Designing a minibinder against FliW

FliW is a bacterial flagellar assembly factor. The site in question runs across several of its strands and the neighboring loops, mixing hydrophobic side chains with charged ones.

Target sequence: MVAFDTSRFGQVEVGEDRIIRFPAGLLGFPHLHRYVLIDYKDTPLRWLQAVDDPDVAFIVADPKSIAGDRTVTLGGDVVQSLRIEHEDDLAVLLILRVEGGKVIANLNGPLAINSSRMLGAQAVLDGA

Starting minibinder, 86 residues: SLEELLEEFLREEGFSEEEIELFLEEFREFEAGGAFDPDAEAEDENEVVVPLSVEELFVVMIDQVMRENGLFRNYRSIFDFHEKLQ

Backbone model:
């Protein structure tokens, strides 16, 4: 069991098997490597909460709940870094943000997770 | 009105008048920006508008204001506000 503080949810305690490791971190947060997903009741909203910083969390959602048929593209380097062996091991999440009075998801920065290894990476698809 | 209910909730949670105005400003930006419009589209081709319920939109809005202004409260209290709006 891992116990840690969060500014949003108070103290959280989870099994170690729920910790997702991001060896390169997320964009803007390369120093934070351990995350957990916190479901919010029966809503589609989930928080990707940093274990090591109580103030850092990202609101995320499954692409299927967002656009249905929009395709999320991952870079080959990201997929290889996750050591995906089976298609069913891959989970994809999009980070949500507020812009222009709307809630949007950025298709160029998806999170990819190998759910069997609990290993994640953020893809950066915009080479420009 | 939803704005009046939001304001009442924020007073009950102990936010100051100055803090409450920050939330109301964001609510008005959501209204003006089409957050409640099911046909709204993102302006960037690499982005998509996320289809959320009114209650889910309030959770995102409240989180945005809390983060930007360092105003965090335990989200169990905010969830009670969310349920009250239903």
């Amino acid at each position: 069991m891992v116990a840690f503080d969060t500014s949003r949810f108070g103290q959280v305690e989870v099994g170690e098997d729920r910790i997702i490791r991001f060896p390169a971190g997320l964009l803007g947060f390369p120093h934070l490597h351990r995350y957990v997903l916190i479901d919010y009741k029966d809503t589609p909203l989930r928080w990707l909460q940093a274990v090591d910083d109580p103030d850092v969390a990202f609101i995320v959602a499954d692409p299927k709940s967002i656009a249905g048929d929009r395709t999320v593209t991952l870079g080959g380097d990201v997929v290889q870094s996750l050591r995906i062996e089976h298609e069913d091991d891959l989970a994809v999440l999009l980070i949500l943000r507020v812009e222009g009075g709307k809630v949007i998801a950025n298709l160029n920065g998806p999170l990819a997770i190998n759910s069997s290894r609990m290993l994640g990476a953020q893809a950066v698809l915009d080479g420009a | 009105s939803l704005e009046e209910l939001l304001e009442e909730f924020l007073r009950e949670e102990g936010f100051s008048e100055e803090e409450i105005e920050l939330f109301l400003e964001e609510f008005r930006e959501f209204e003006a920006g089409g957050a409640f419009d099911p046909d709204a589209e993102a302006e960037d081709e690499n982005e998509v508008v996320v289809p959320l319920s009114v209650e889910e939109l309030f959770v995102v809005m409240i989180d945005q204001v809390m983060r930007e202004n360092g105003l965090f409260r335990n989200y169990r209290s905010i969830f009670d506000f969310h349920e009250k709006l239903q």

All structures and binding effects here are computed, not measured. Each variant is built on the best design so far, called the reference, and compared with it. Mutations carry forward only when their variant becomes the reference.

Combining Val48Phe, Val50Phe and Glu56Met in the binder is predicted to disfavor binding. Both valines sit in a loop whose backbone hydrogen bonds to a target strand. Phe48 adds contacts with the target's Ile66, Arg70 and Leu94, but Phe50 stops packing against Val103, Ile104 and Ala105. In helix 3, Met56 trades target Pro44 for Tyr40. The rings may be too bulky, though no single mutation can be blamed.

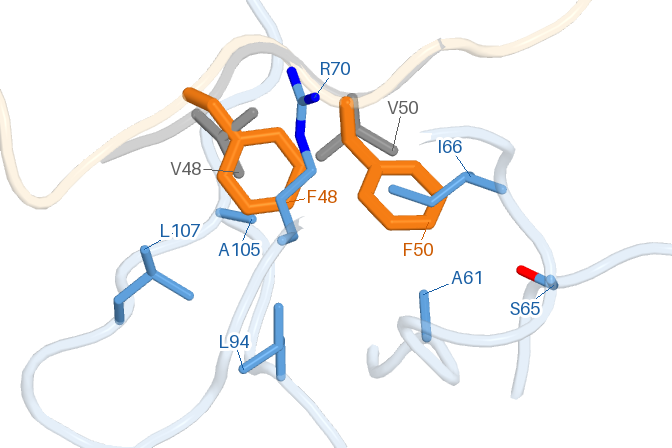
Val48Phe and Val50Phe near target Ile66, Arg70 and Ala105, with old side chains in gray, new ones in orange and target residues in blue. Throughout, dashed lines are the polar contacts of just the one model drawn; the text goes by what most predictions agree on, which may be fewer bonds.

With Phe79Met, predicted affinity is maintained. In helix 4, the ring's packing against target Tyr40 and Lys41 gives way to a backbone hydrogen bond with Tyr40. Binder Tyr75 also swaps a bond to target Arg8 for one to Trp47, so gains and losses may cancel.

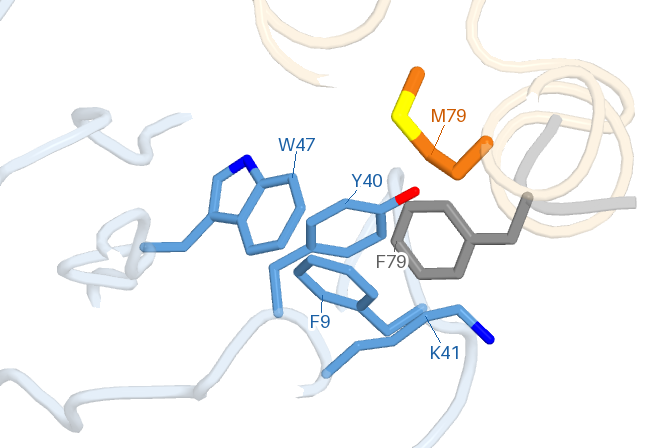
Phe79Met beside target Phe9, Tyr40, Lys41 and Trp47.

Once Gln64Asn is introduced, binding is expected to increase, and this variant becomes the reference. The shorter amide in helix 3 still rests on target Val98. Binder Val60 now reaches target Ile59 and binder Phe72 reaches Asp55, although binder Glu83 loses its salt bridge to Lys41. Removing a methylene may let the helix settle more snugly.

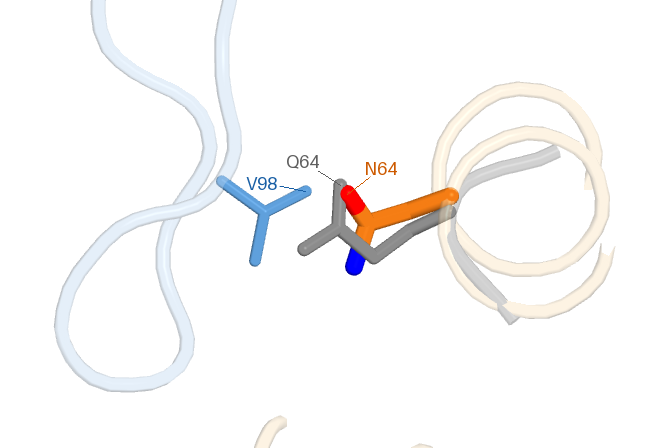
Gln64Asn next to target Val98.

For Glu26Asn, the predicted verdict is a loss. This helix 2 glutamate only grazes target Val98, and asparagine makes no lasting contact. Elsewhere, binder Val60 leaves target Leu45 and binder Tyr75 loses its backbone bond to Arg8, suggesting an indirect effect.

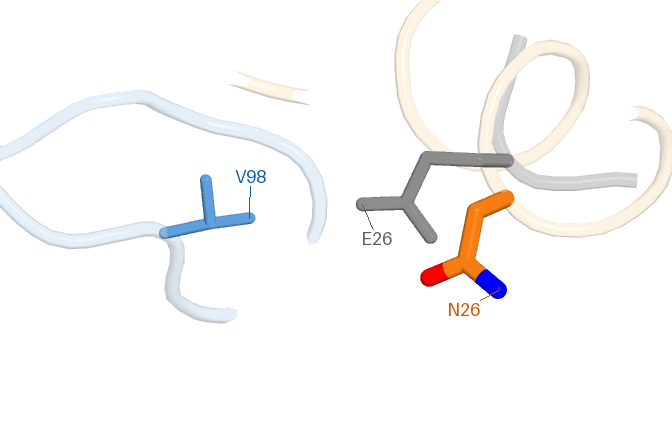
Glu26Asn near target Val98.

Phe72Asp, in the loop after helix 3, has a neutral influence on predicted binding. The ring lies against target Ser7, Arg8 and Asp55, whereas aspartate just brushes Ser7. The ring's packing apparently contributes little overall.

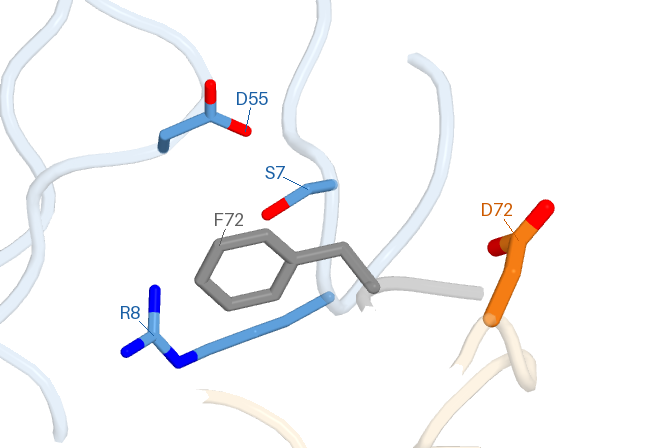
Phe72Asp with target Ser7, Arg8 and Asp55.

With Phe30Arg, predicted affinity worsens sharply. From helix 2, phenylalanine covers the target's Val98, Gly101 and Val103, while arginine hardly reaches Val98. The backbone bonds from binder Gly33 and Ala35 to target Lys102 and Gly101 also disappear. A flexible, charged side chain is probably a poor substitute for a ring on this nonpolar patch.

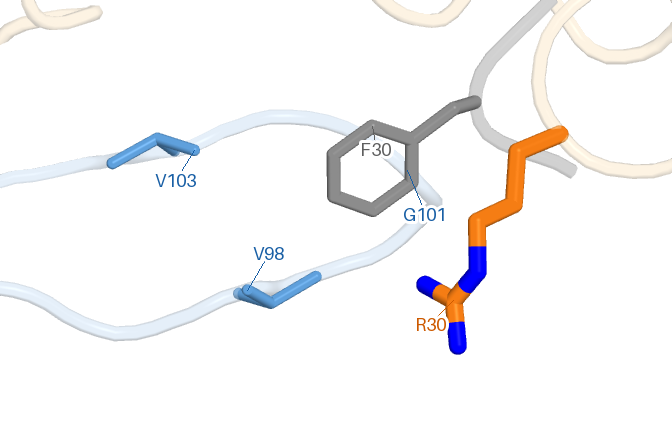
Phe30Arg at target Val98, Gly101 and Val103.

When Ala40Gly, Leu57Met and Phe72Val are made together, binding is expected to decrease. Gly40 gives up a faint loop contact with target Lys102, Met57 in helix 3 stays on Val103, and Val72 keeps only a trace of contact with Ser7. The backbone bonds of binder Gly33 and Ala35 are lost again. Glycine may loosen the loop, but the three effects cannot be separated.

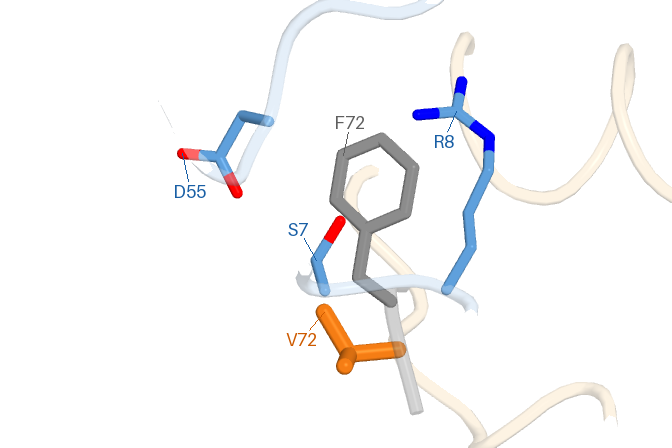
Phe72Val beside target Ser7, Arg8 and Asp55.

Glu26Tyr comes out as a predicted loss. Like asparagine, tyrosine loses the glancing contact with target Val98, and binder Val60 again leaves Leu45. The contacts explain little here. Since both replacements remove a negative charge, glutamate may help through electrostatics or by supporting its helix.

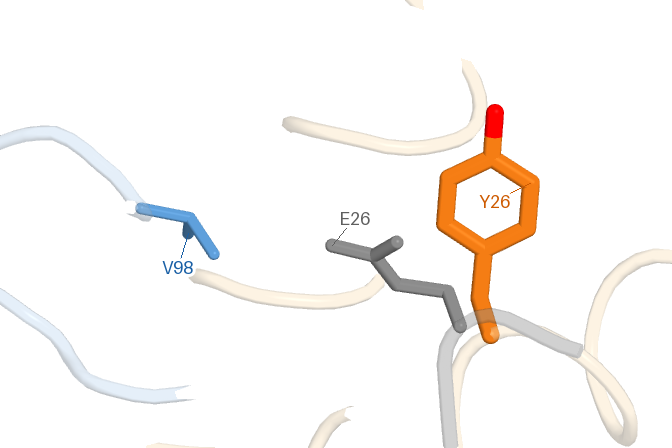
Glu26Tyr near target Val98.

The loop mutations Ala35Trp, Asn46Phe and Pro51Val together disfavor binding in the prediction. Trp35 loses alanine's backbone bond to target Gly101, and Val51 loses proline's contact with Ile66. Phe46 simply repeats what asparagine does, bonding to the backbone of target Leu107 and leaning on Asn108. The extra hydrophobic bulk seems to find little to grip.

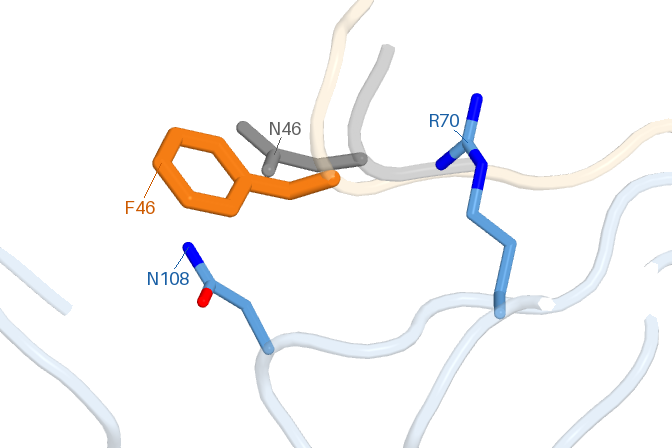
Asn46Phe with target Arg70 and Asn108.

With Arg67Asp, modelled affinity holds steady. In helix 3, a positive charge close to target Arg8 becomes a negative one that forms a salt bridge with it. That sounds attractive, but binder Tyr75 loses its backbone bond to the same arginine and binder Phe72 leaves Asp55, which may offset the benefit.

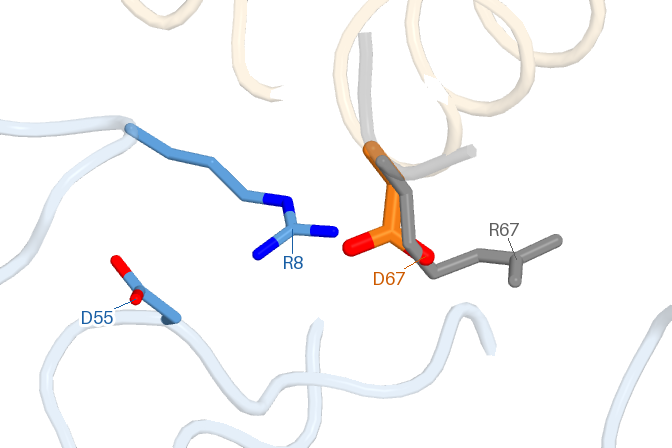
Arg67Asp near target Arg8 and Asp55.

Once Glu43Asp, Val50Pro and His82Leu are combined, binding is expected to increase, and all three enter the reference. In the long loop, Asp43 forms a salt bridge with target Lys102, where glutamate has no stable partner. Pro50 stays against target Ile66, Val103 and Ile104 but leaves Leu96 and Ala105 and, lacking an amide hydrogen, gives up the backbone bond to Val103. In helix 4, Leu82 loses histidine's hydrogen bond to target Lys41. The new salt bridge and a stiffer loop could outweigh these losses, though the credit belongs to the set.

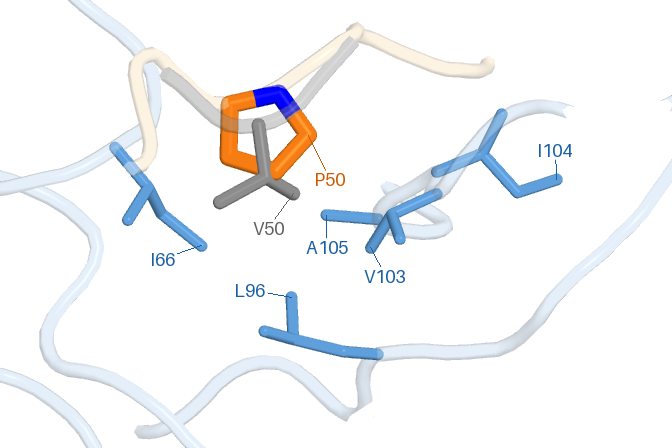
Val50Pro among target Ile66, Leu96, Val103, Ile104 and Ala105.

For Glu55Val, the computed verdict is neutral. This helix 3 glutamate hydrogen bonds to target Tyr40 and pairs with Lys41, while valine merely skims Tyr40. Those polar contacts may be worth little more than the interactions with water they replace.

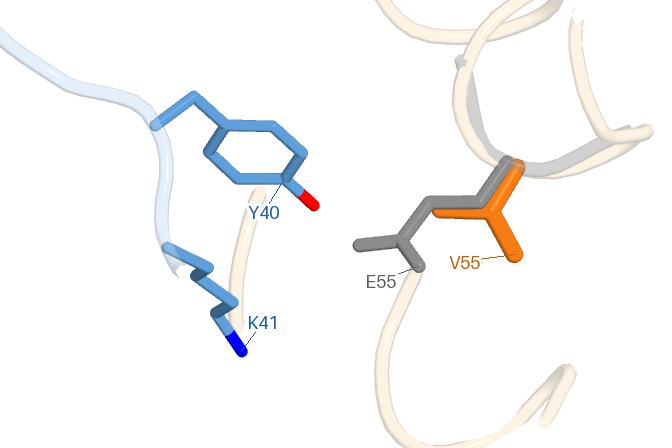
Glu55Val beside target Tyr40 and Lys41.

Asp63Arg, in helix 3, is predicted to disfavor binding strongly. Aspartate forms a salt bridge with target Arg8, and arginine puts a like charge there instead. It keeps the packing against target Trp47 and Ile59 and even bonds to the backbone of Ala57, but binder Tyr75 loses its backbone bond to Arg8. Charge reversal beside a packed part of the interface is the likely cause.

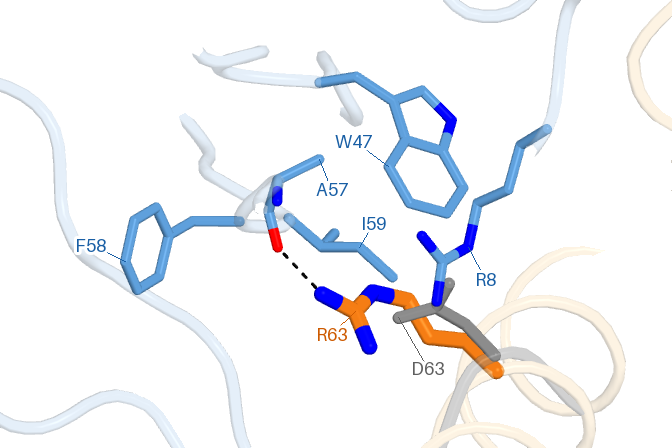
Asp63Arg among target Arg8, Trp47, Ala57 and Ile59.

With Phe72Ser, predicted affinity improves, giving a new reference. The ring's packing against target Ser7, Arg8 and Asp55 shrinks to light touches on Ser7 and Asp55, so the contacts do not explain the gain. Perhaps a small, uncharged polar residue suits this loop, which would fit with aspartate being only neutral next to the acidic Asp55.

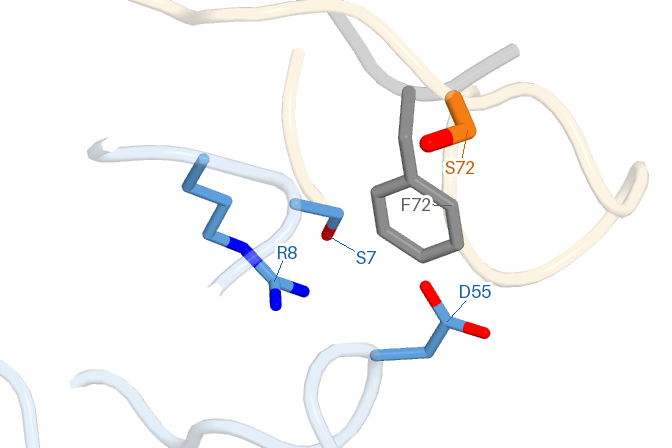
Phe72Ser with target Ser7, Arg8 and Asp55.

When Val59Leu is added, binding is expected to increase, and leucine joins the reference. It keeps valine's contacts from helix 3 to target Tyr40 and Trp47 and extends to the target's Ile59, plausibly filling hydrophobic space. Binder Ser72 also gains a hydrogen bond to target Asp55, and binder Asn74 a backbone bond to Ser7.

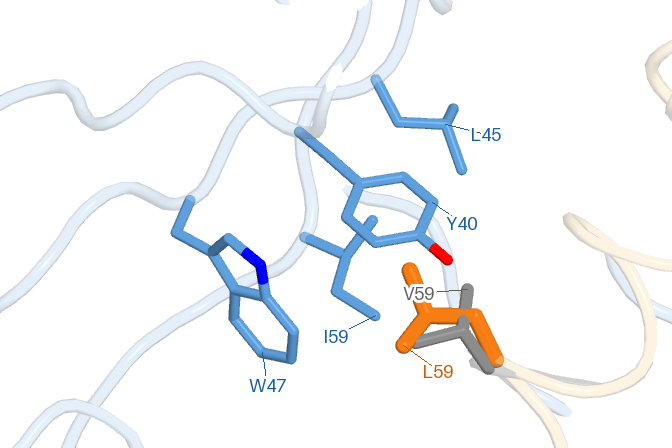
Val59Leu among target Tyr40, Leu45, Trp47 and Ile59.

Pro50Leu registers as a predicted loss. Leucine restores the backbone bond to target Val103 and reaches Leu96 and Ala105, but gives up packing against Val103 and Ile104. Its binder neighbors Val48 and Pro51 lose their contacts with target Ala67 and Ile66, respectively. The loop shape set by proline may matter more than the recovered bond.

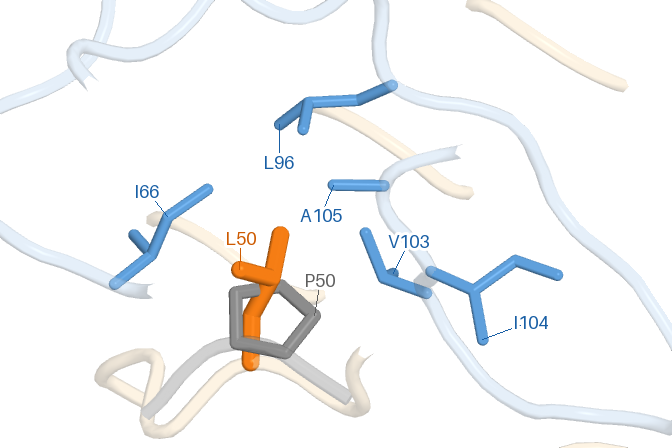
Pro50Leu near target Ile66, Leu96, Val103, Ile104 and Ala105.

Tyr75Gln, in helix 4, is predicted to disfavor binding. Glutamine keeps both the backbone bond and the packing with target Arg8 but no longer reaches Trp47, and binder Ser72 loses its bond to Asp55. The aromatic ring probably helps by spanning the arginine and the tryptophan.

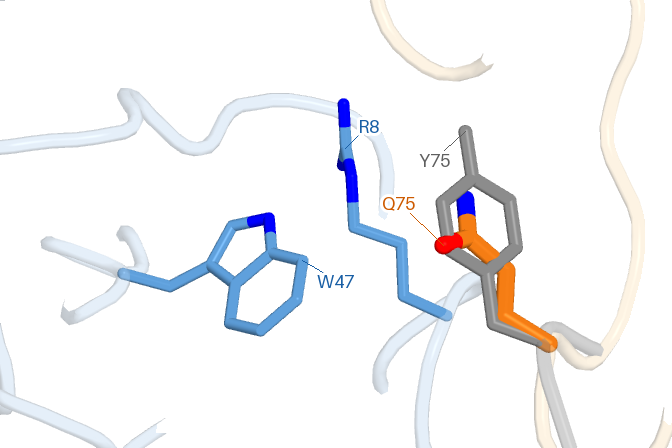
Tyr75Gln beside target Arg8 and Trp47.

The best design overall is the Val59Leu variant, which also carries Glu43Asp, Val50Pro, Gln64Asn, Phe72Ser and His82Leu. It is predicted to bind far better than the starting design, and its interface is modelled with confidence.

Final sequence: SLEELLEEFLREEGFSEEEIELFLEEFREFEAGGAFDPDAEADDENEVVPPLSVEELFLVMIDNVMRENGLSRNYRSIFDFLEKLQ

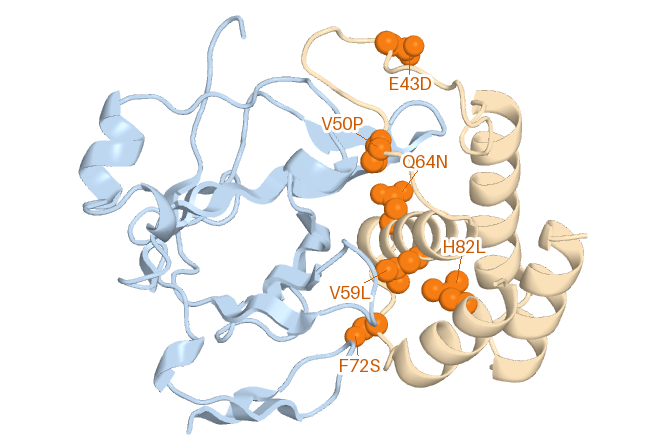
The whole final complex, with FliW in pale blue, the binder in pale orange and side chains that differ from the start as orange spheres.

For a binder to this site, the predictions favor an aromatic ring at position 30 over the target's Val98 and Val103, and an acidic residue at 63 facing its Arg8. Arginine at either position brings the largest predicted losses. Around the target's Trp47, they favor leucine at binder position 59 and tyrosine at 75. They also prefer a short amide at 64, serine at 72 and, for less obvious reasons, glutamate at 26.

Along the target strand, the favored binder loop keeps its backbone bonds at positions 46 and 48 and has proline at 50. Aspartate at 43 pairs with target Lys102, although its contribution is never isolated. The substitutions tried at binder positions 55, 67 and 79 make little predicted difference, so a salt bridge alone is no guarantee of a gain. The predictions argue against loading the long loop with bulky rings, stripping the aromatics from 30 or 75, and placing a positive charge at 63.